# Mutations at the interface of a minibinder and a Sphaerochaeta plasmid stabilization protein

The target was a plasmid stabilization system protein from Sphaerochaeta.

Target sequence: MIENVRYTDQFILDVSQVVRYISHVLDNTNAAQRLITSIEKAIENRTSNPEGFEPVHTCKVRQYLYYRIYIKHFTLYYIVIDGTMELRRFISSSRDYSKLL

Starting binder sequence: MEEERKRRRMREAKKVVDKLLDYFSDIDDEVDEEEVAKLILKLFKLYYRNNGLEEEELNIVFKYIKYELRIRREERKRKKEEEKKKKKQ

The two are predicted to dock like this:
Amino acid sequence: MIENVRYTDQFILDVSQVVRYISHVLDNTNAAQRLITSIEKAIENRTSNPEGFEPVHTCKVRQYLYYRIYIKHFTLYYIVIDGTMELRRFISSSRDYSKLL
Amino acid sequence: MEEERKRRRMREAKKVVDKLLDYFSDIDDEVDEEEVAKLILKLFKLYYRNNGLEEEELNIVFKYIKYELRIRREERKRKKEEEKKKKKQ
Repeated sequence: MIENVRYTDQFILDVSQVVRYISHVLDNTNAAQRLITSIEKAIENRTSNPEGFEPVHTCKVRQYLYYRIYIKHFTLYYIVIDGTMELRRFISSSRDYSKLL
Repeated sequence: MEEERKRRRMREAKKVVDKLLDYFSDIDDEVDEEEVAKLILKLFKLYYRNNGLEEEELNIVFKYIKYELRIRREERKRKKEEEKKKKKQ
């Protein structure tokens, strides 16, 4: 059971850069708002069972298992520490995440 | 004290809002200021959702966002005008 959701500085930067790009470069504030809503709902839906999905497979030995949520063309990466769902990255699903985690 | 906790919450909220303002305030002036402010508030709500801010506190945050966006856009316009004057010399 998740008691708290924590947003890392890097996650905030990742999301903000995408939102900024959609709203200002693509001139589509409605799509930017819809993306934020999709992120919110995806996080809410995952808090009920955050470790019930297959972890991200990595070549590196990690202190924490990474998990992911697919949101449109992006992937949200998070870990779970002591009942806290800690959001680490929000990157294009087409990118190589191994260097970014 | 409850009042001290409210003041601390608002100080921390301001830190998050200022960071978001830094990301968005230098954007194309043709994008509607109100729409940018709504995006920033929506992101703030996402990041600060666990703090338990009341509706009144959220209204204060939104007013701060709109005020700061206007100020930052005006400052950017002044800097552009100053650069144009220097280029004519």

All structures and binding outcomes described here were computed, not measured.

## Helix 2 and its flanking contacts

Round 1 introduced L20G/L39K into the starting binder, which served as the reference, the best design so far. Binder L20, in helix 1, only grazed target S16, whereas L39, in helix 2, lay against target T29, A32 and Q33. The predicted affinity of the variant came out behind that of the reference. No reliable bound structure emerged. Glycine may have destabilized helix 1, or lysine may have put a charge where a nonpolar group fitted, but the two effects could not be separated.

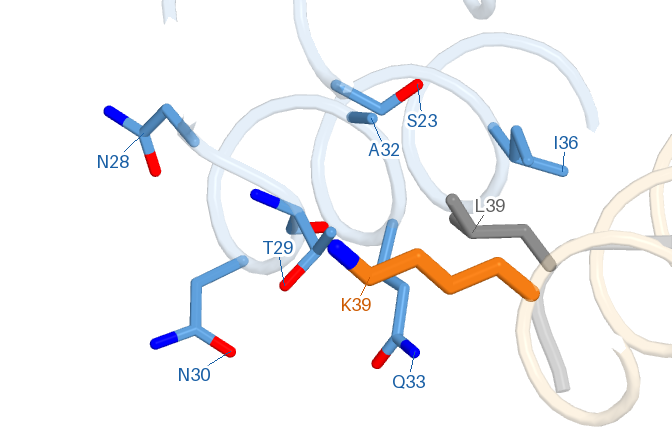
L39K near target T29, A32 and Q33, with the variant laid onto the earlier design's pose; in close-ups the old side chain is gray, the new one orange and target residues blue. Each close-up shows one of several predicted models, with close polar atoms joined by dashes; the discussion ignores those that don't recur across predictions.

Round 2 combined K42Y/R49E. Binder K42, in helix 2, contacted target Q33, I36 and T37 and hydrogen-bonded to T37, while R49, in the following loop, formed a salt bridge with target E44. Binding was evaluated for the pair, which hurt it in the prediction. The binder could not be placed with confidence. Both mutations removed a positive side chain that had a polar partner, and either could have been responsible.

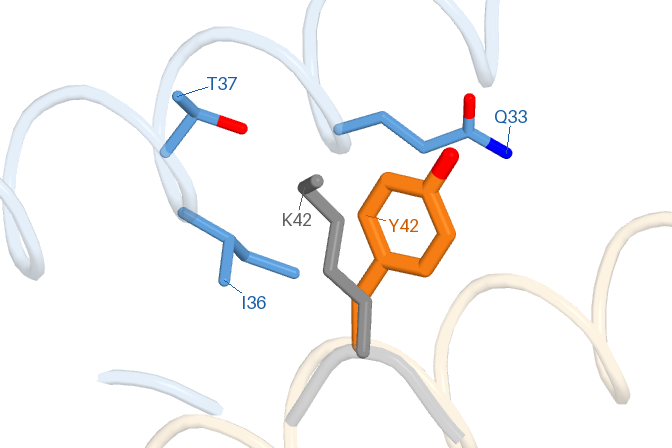
K42Y with target Q33, I36 and T37.

Round 3 tested I27E/L39M. Binder I27, in the loop after helix 1, rested against target R20, and L39 met target T29, A32 and Q33. The mutations were predicted to make the design bind worse, and its position on the target was uncertain. Glutamate might in principle pair with arginine, and methionine is still hydrophobic, so simple chemistry did not identify which change was costly.

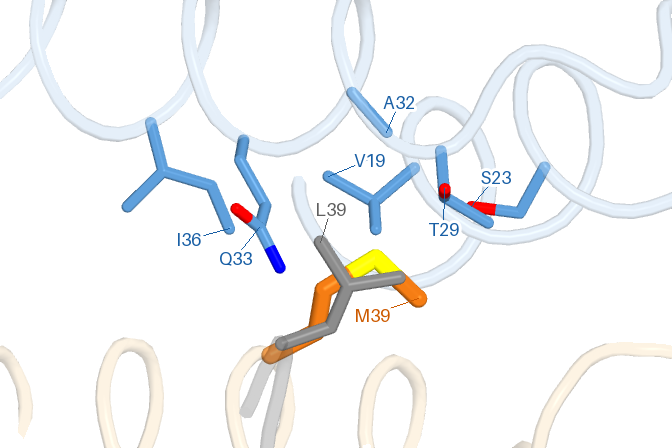
L39M among target V19, T29, A32, Q33 and I36.

Round 4 made N50E in the loop after helix 2, where the asparagine hydrogen-bonded to target N4. Grafting it onto the reference left the modelled grip about the same. The glutamate bonded to the backbone of target V5 instead, and binder L46 gained contact with target I36. Exchanging one peripheral hydrogen bond for another apparently made little difference, and the mutation was not kept.

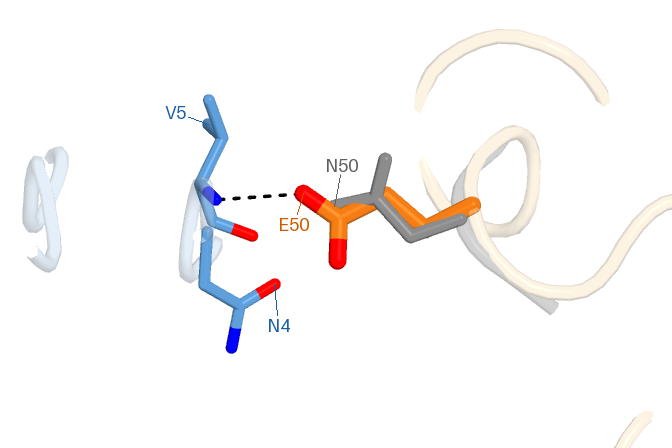
N50E beside target N4 and V5.

## The face of helix 2 and the loop beyond it

Round 5 made K42I, replacing the binder lysine that lay along target Q33 and I36 and hydrogen-bonded to T37. Set against the reference, the variant fell behind in predicted affinity, and no dependable binding geometry was found. Lysine offers a flexible carbon chain for packing and an amino group for hydrogen bonding. Isoleucine is shorter and has no polar tip, so it probably could not fill both roles.

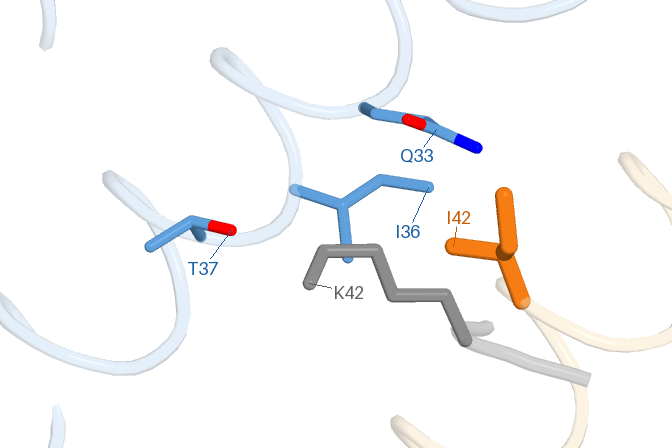
K42I facing target Q33, I36 and T37.

Round 6 tested L39Q alone, at the binder leucine seated against target T29, A32 and Q33. In the computed evaluation, the mutation hurt binding. The arrangement of the complex was left unresolved. Glutamine is close to leucine in size but polar, which suggested that this site needed a hydrophobic group.

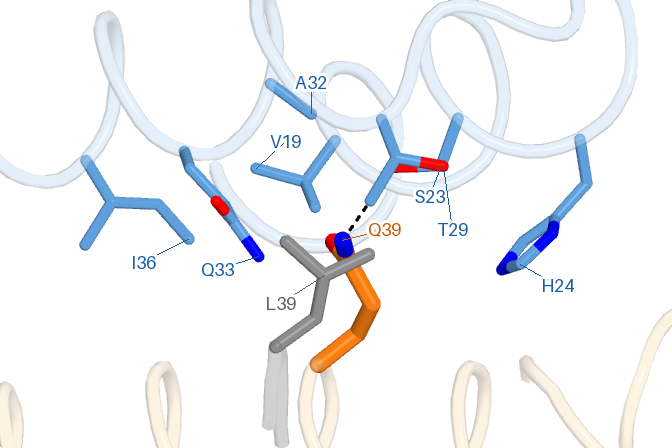
L39Q near target T29, A32, Q33 and I36.

Round 7 placed L39E at the same site, facing target T29, A32 and Q33. This was predicted to make the binder bind far worse, and again no trustworthy complex resulted. Shielding a carboxylate from water without a compensating partner is costly, which may explain the larger loss. All the replacements of L39 were consistent with a preference for a compact, nonpolar side chain, although lysine and methionine were tested only alongside other mutations.

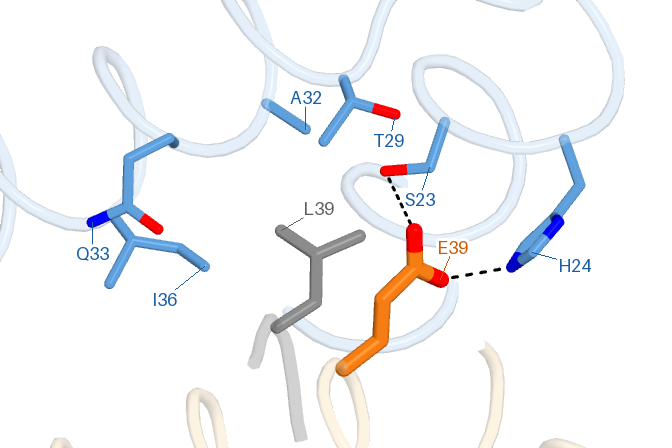
L39E near target T29, A32, Q33 and I36.

Round 8 isolated R49E, at the binder arginine that lay against target E44 and formed a salt bridge with it. Adding this mutation to the reference loosened the predicted grip, and the binder had no well-defined placement. The charge reversal probably turned attraction into repulsion near target E44 and E40. It could have accounted for the loss in round 2, leaving the effect of K42Y unknown.

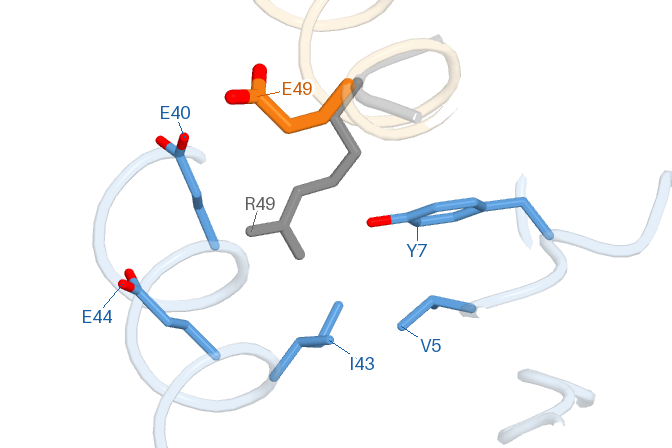
R49E with target Y7, E40 and E44.

Round 9 made L43A in helix 2, where the binder leucine touched target V19 and I36. The variant's computed affinity came out behind that of the reference. Its contacts could not be reliably assigned. Alanine suits a helix but has only a methyl group, so it probably left a gap between these hydrophobic target residues.

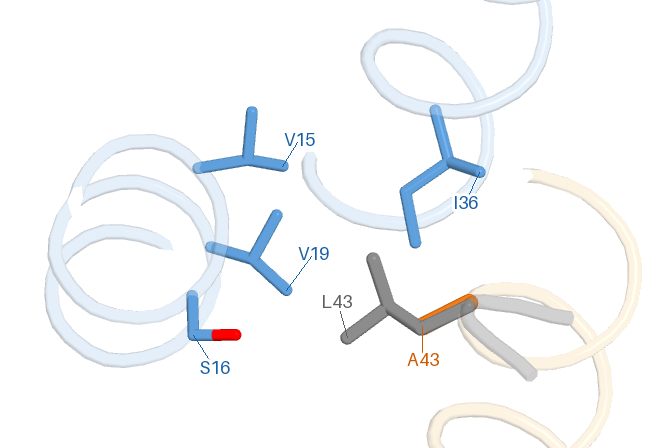
L43A opposite target V15, V19 and I36.

## Helix 1 and the following loop

Round 10 tested L20K, at the helix 1 leucine that only brushed target S16. Binding was evaluated, and the mutation was predicted to hurt it, with no convincing complex obtained. So slight a contact did not explain the result. The leucine may have supported the binder's own fold, which would also fit the loss seen when glycine was among the changes in round 1.

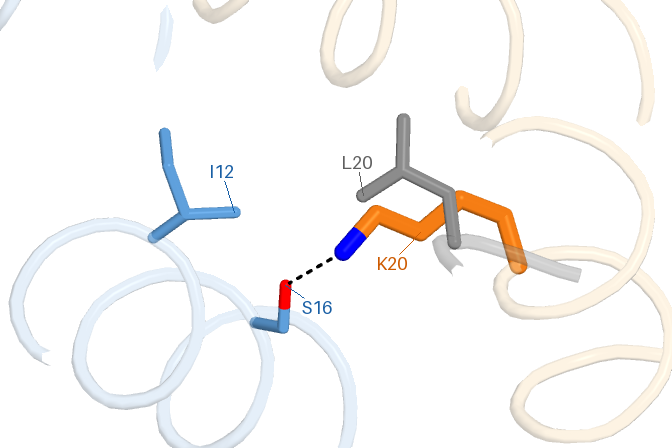
L20K near target I12 and S16.

Round 11 introduced D26E/E30T in the loop between helices 1 and 2. Binder D26 formed a salt bridge with target R20, and E30 had no persistent target contact. Together the mutations were predicted to make the design bind better, and the variant became the reference. Binder E26 only grazed target R20, T30 made no steady contact, and R49 lost its packing against target E44. These contacts did not explain the gain. A change in loop shape or charge was possible, but neither mutation could be credited separately.

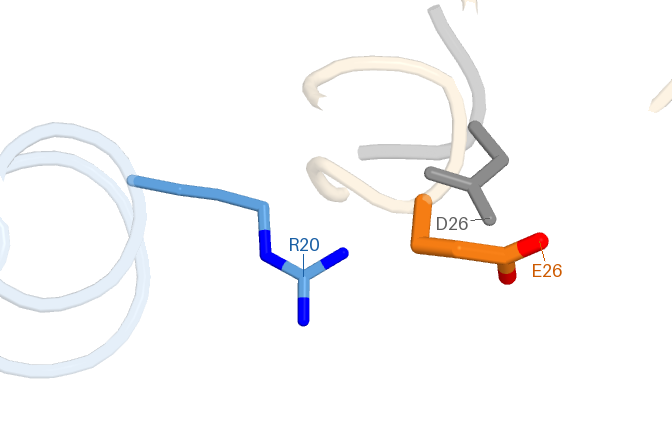
D26E beside target R20.

Round 12 made Y23N in helix 1. The binder tyrosine covered target I12, L13 and S16 and had a backbone hydrogen bond to R20. Grafting the mutation onto the reference improved the predicted grip, and it was carried forward. The asparagine kept contact with target L13 and S16 and formed a hydrogen bond to S16, while the I12 and R20 contacts disappeared. A small polar group may have suited the serine better than a bulky ring did, or allowed the helix to settle more favorably.

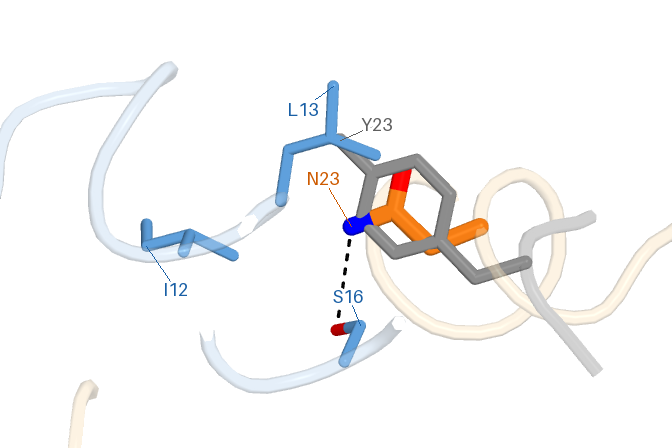
Y23N with target I12, L13 and S16.

## Position 47 and the loops flanking helix 2

Round 13 tested Y47W at the end of helix 2, where the binder tyrosine now nestled against target Y7, F11 and I12. The predicted affinity of the variant trailed that of the reference. Tryptophan retained target Y7 and I12 but not F11. Elsewhere, binder F24 lost contact with target H24, binder L39 with target T29, and binder L43 with target V19. The larger ring probably fitted poorly and shifted the binder enough to disturb packing along both helices.

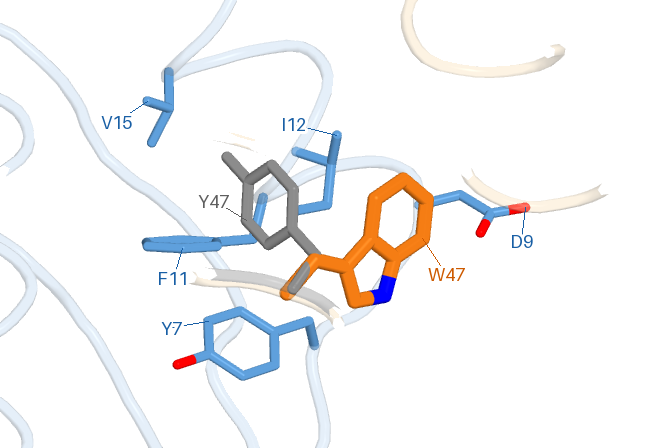
Y47W among target Y7, F11 and I12.

Round 14 made I27V, shortening a binder loop residue that lay against target R20 and H24. On computational evaluation, the mutation helped binding, and the variant became the reference. The valine only skimmed target R20, and binder N23 no longer lay against target S16. However, binder S25 gained a backbone hydrogen bond to target R20, and E26 both hydrogen-bonded to and rested against target H24. Removing a little bulk apparently let the neighboring loop residues engage the target.

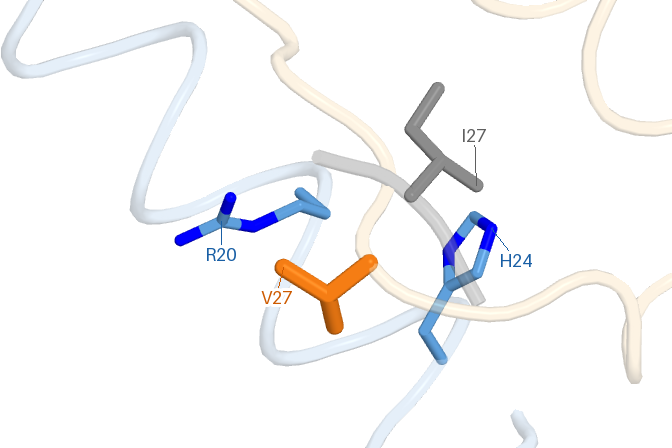
I27V with target R20 and H24.

Round 15 combined Y47V/E55R. Binder Y47 contacted target Y7, F11 and I12, whereas E55, in helix 3, had no lasting target contact. The pair was predicted to make the design bind far worse. Valine reached target Y7 and I12 but not F11, and R55 found no steady partner. Binder N23 regained its contacts with target S16, and L46 met target I36, but the loop contacts gained in round 14 were lost. Removal of the aromatic ring was a plausible cause, though this round alone could not establish it.

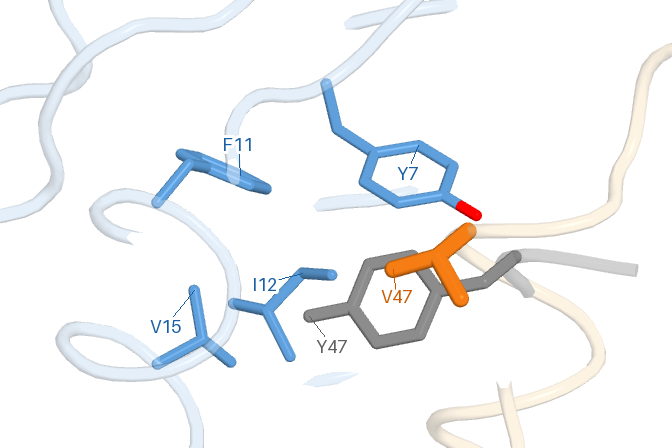
Y47V with target Y7, F11, I12 and V15.

Round 16 tested Y47V by itself, again replacing the ring that met target Y7, F11 and I12. Placing it on the reference greatly loosened the modelled grip, so E55R was not needed for a large loss. Contact with target F11 again disappeared, as did the hydrogen bonds of binder S25 and E26 and the contact between binder F24 and target H24. Renewed bonds from binder N23 to target S16 and R20 did not compensate. Since both larger and smaller replacements lost target F11, the site probably required the shape of tyrosine as well as hydrophobic surface.

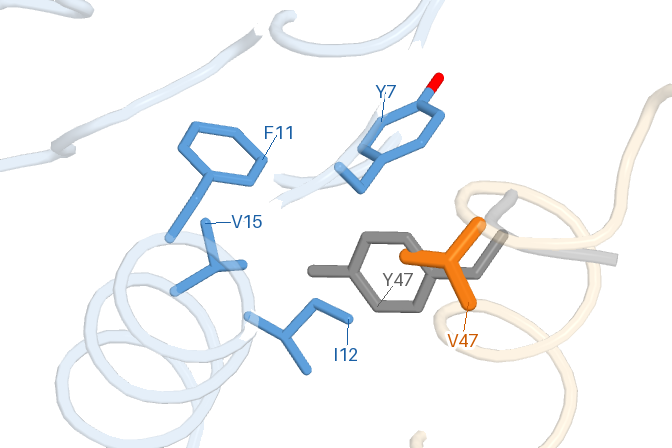
Y47V, as a single mutation, near target Y7, F11 and I12.

Round 17 made N50S, at a binder loop position that by then had no steady target contact. Against the reference, the variant came out behind in predicted affinity. Serine made no steady contact either, so the interface offered no explanation. An effect on loop conformation was possible, although glutamate had been tolerated here in an earlier background.

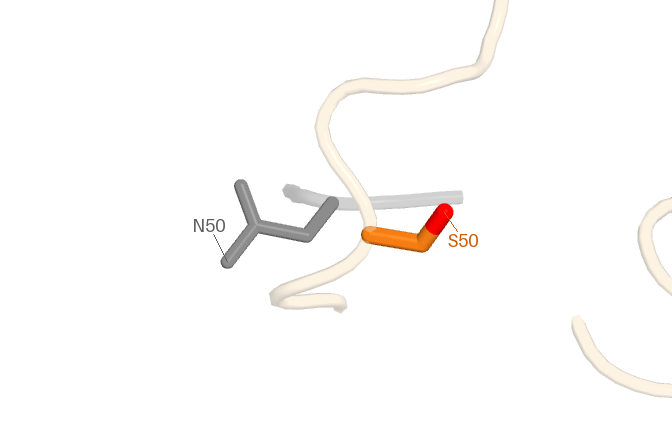
N50S, with no target residue close enough to be drawn.

## Helices 2 and 3

Round 18 tested K42L, at the binder lysine that spanned target Q33, I36 and T37 and hydrogen-bonded to T37. The computed evaluation showed that the mutation hurt binding severely. Leucine kept target Q33 and I36 but lost T37 entirely. Binder F24 lost target V19, and the hydrogen bonds of binder S25 and E26 disappeared, although binder N23 and D28 picked up contacts around target S16 and R20. As with isoleucine, hydrophobic packing alone seemed unable to replace the reach and polar tip of lysine.

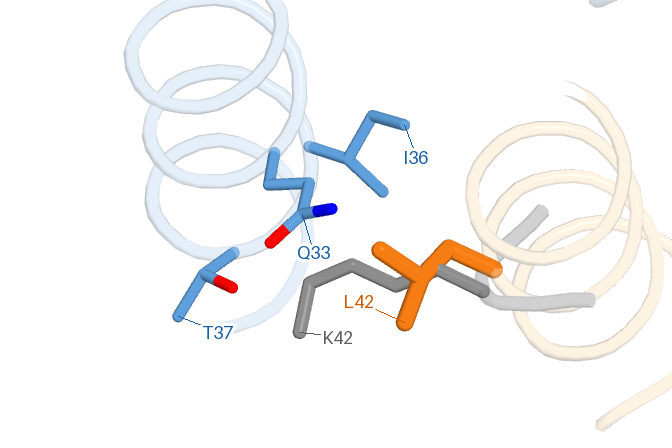
K42L facing target Q33, I36 and T37.

Round 19 made R73E in helix 3, where the binder arginine only lightly touched target H24. The mutation was predicted to make the design bind far worse. Glutamate had no steady target contact, and binder S25 and E26 lost their hold on target R20 and H24. Binder K19 and N23 gained contact with target I12 and S16, respectively. The arginine's faint contact hardly explained so large a loss. It may have helped position the acidic binder loop, which a glutamate would tend to repel.

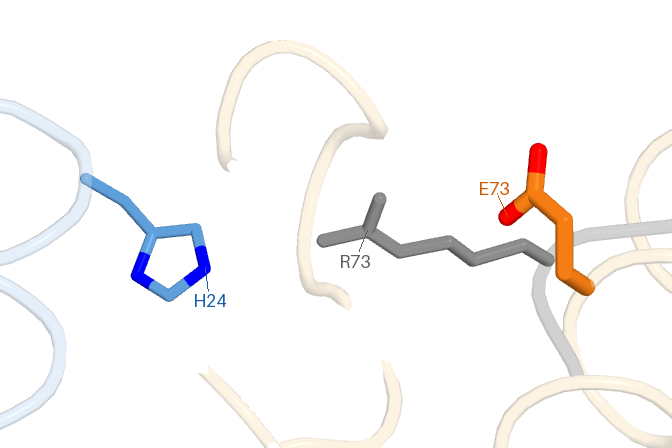
R73E near target H24.

## The interface as a whole

The best design was the variant from round 14, carrying Y23N/D26E/I27V/E30T. It was predicted to bind far better than the starting binder, and its interface was modelled with confidence.

Final binder sequence: MEEERKRRRMREAKKVVDKLLDNFSEVDDTVDEEEVAKLILKLFKLYYRNNGLEEEELNIVFKYIKYELRIRREERKRKKEEEKKKKKQ

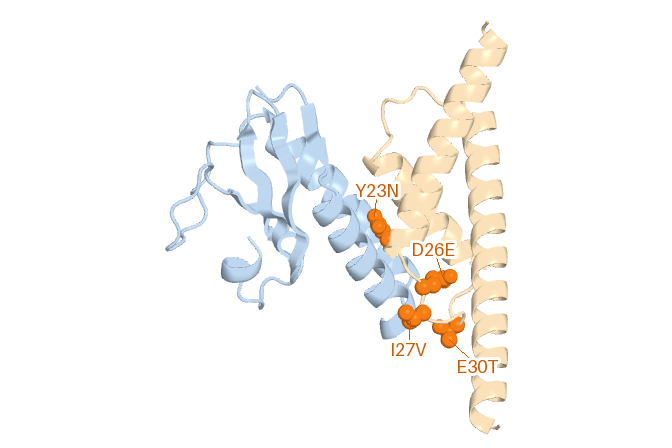
The whole final complex, with the target pale blue, the binder pale orange and side chains that differ from the start as orange spheres.

The predictions favored a closely fitted helix 2. That meant leucine at binder position 39 against target V19, A32 and Q33, leucine at 43 against target I36, and tyrosine at 47 against target Y7, F11 and I12. Position 42 was best served by lysine, which could lie along the target helix and hydrogen-bond to T37. Binder F24, against target V19, R20 and H24, and the salt bridge from binder K19 to target D9 also contributed contacts, but neither position was varied.

Along helix 1 and its loop, the predictions favored less bulk: asparagine at binder position 23 and valine at 27, together with the D26E/E30T pair. In this arrangement, binder S25 and E26 hydrogen-bonded to target R20 and H24.

The changes to avoid, according to the predictions, were polar or acidic residues at binder position 39, purely aliphatic ones at 42, truncation at 43, a larger or smaller side chain at 47, and charge reversal at 49 or 73. The predicted losses from L20K, N50S and R73E showed that residues with little or no target contact could still matter.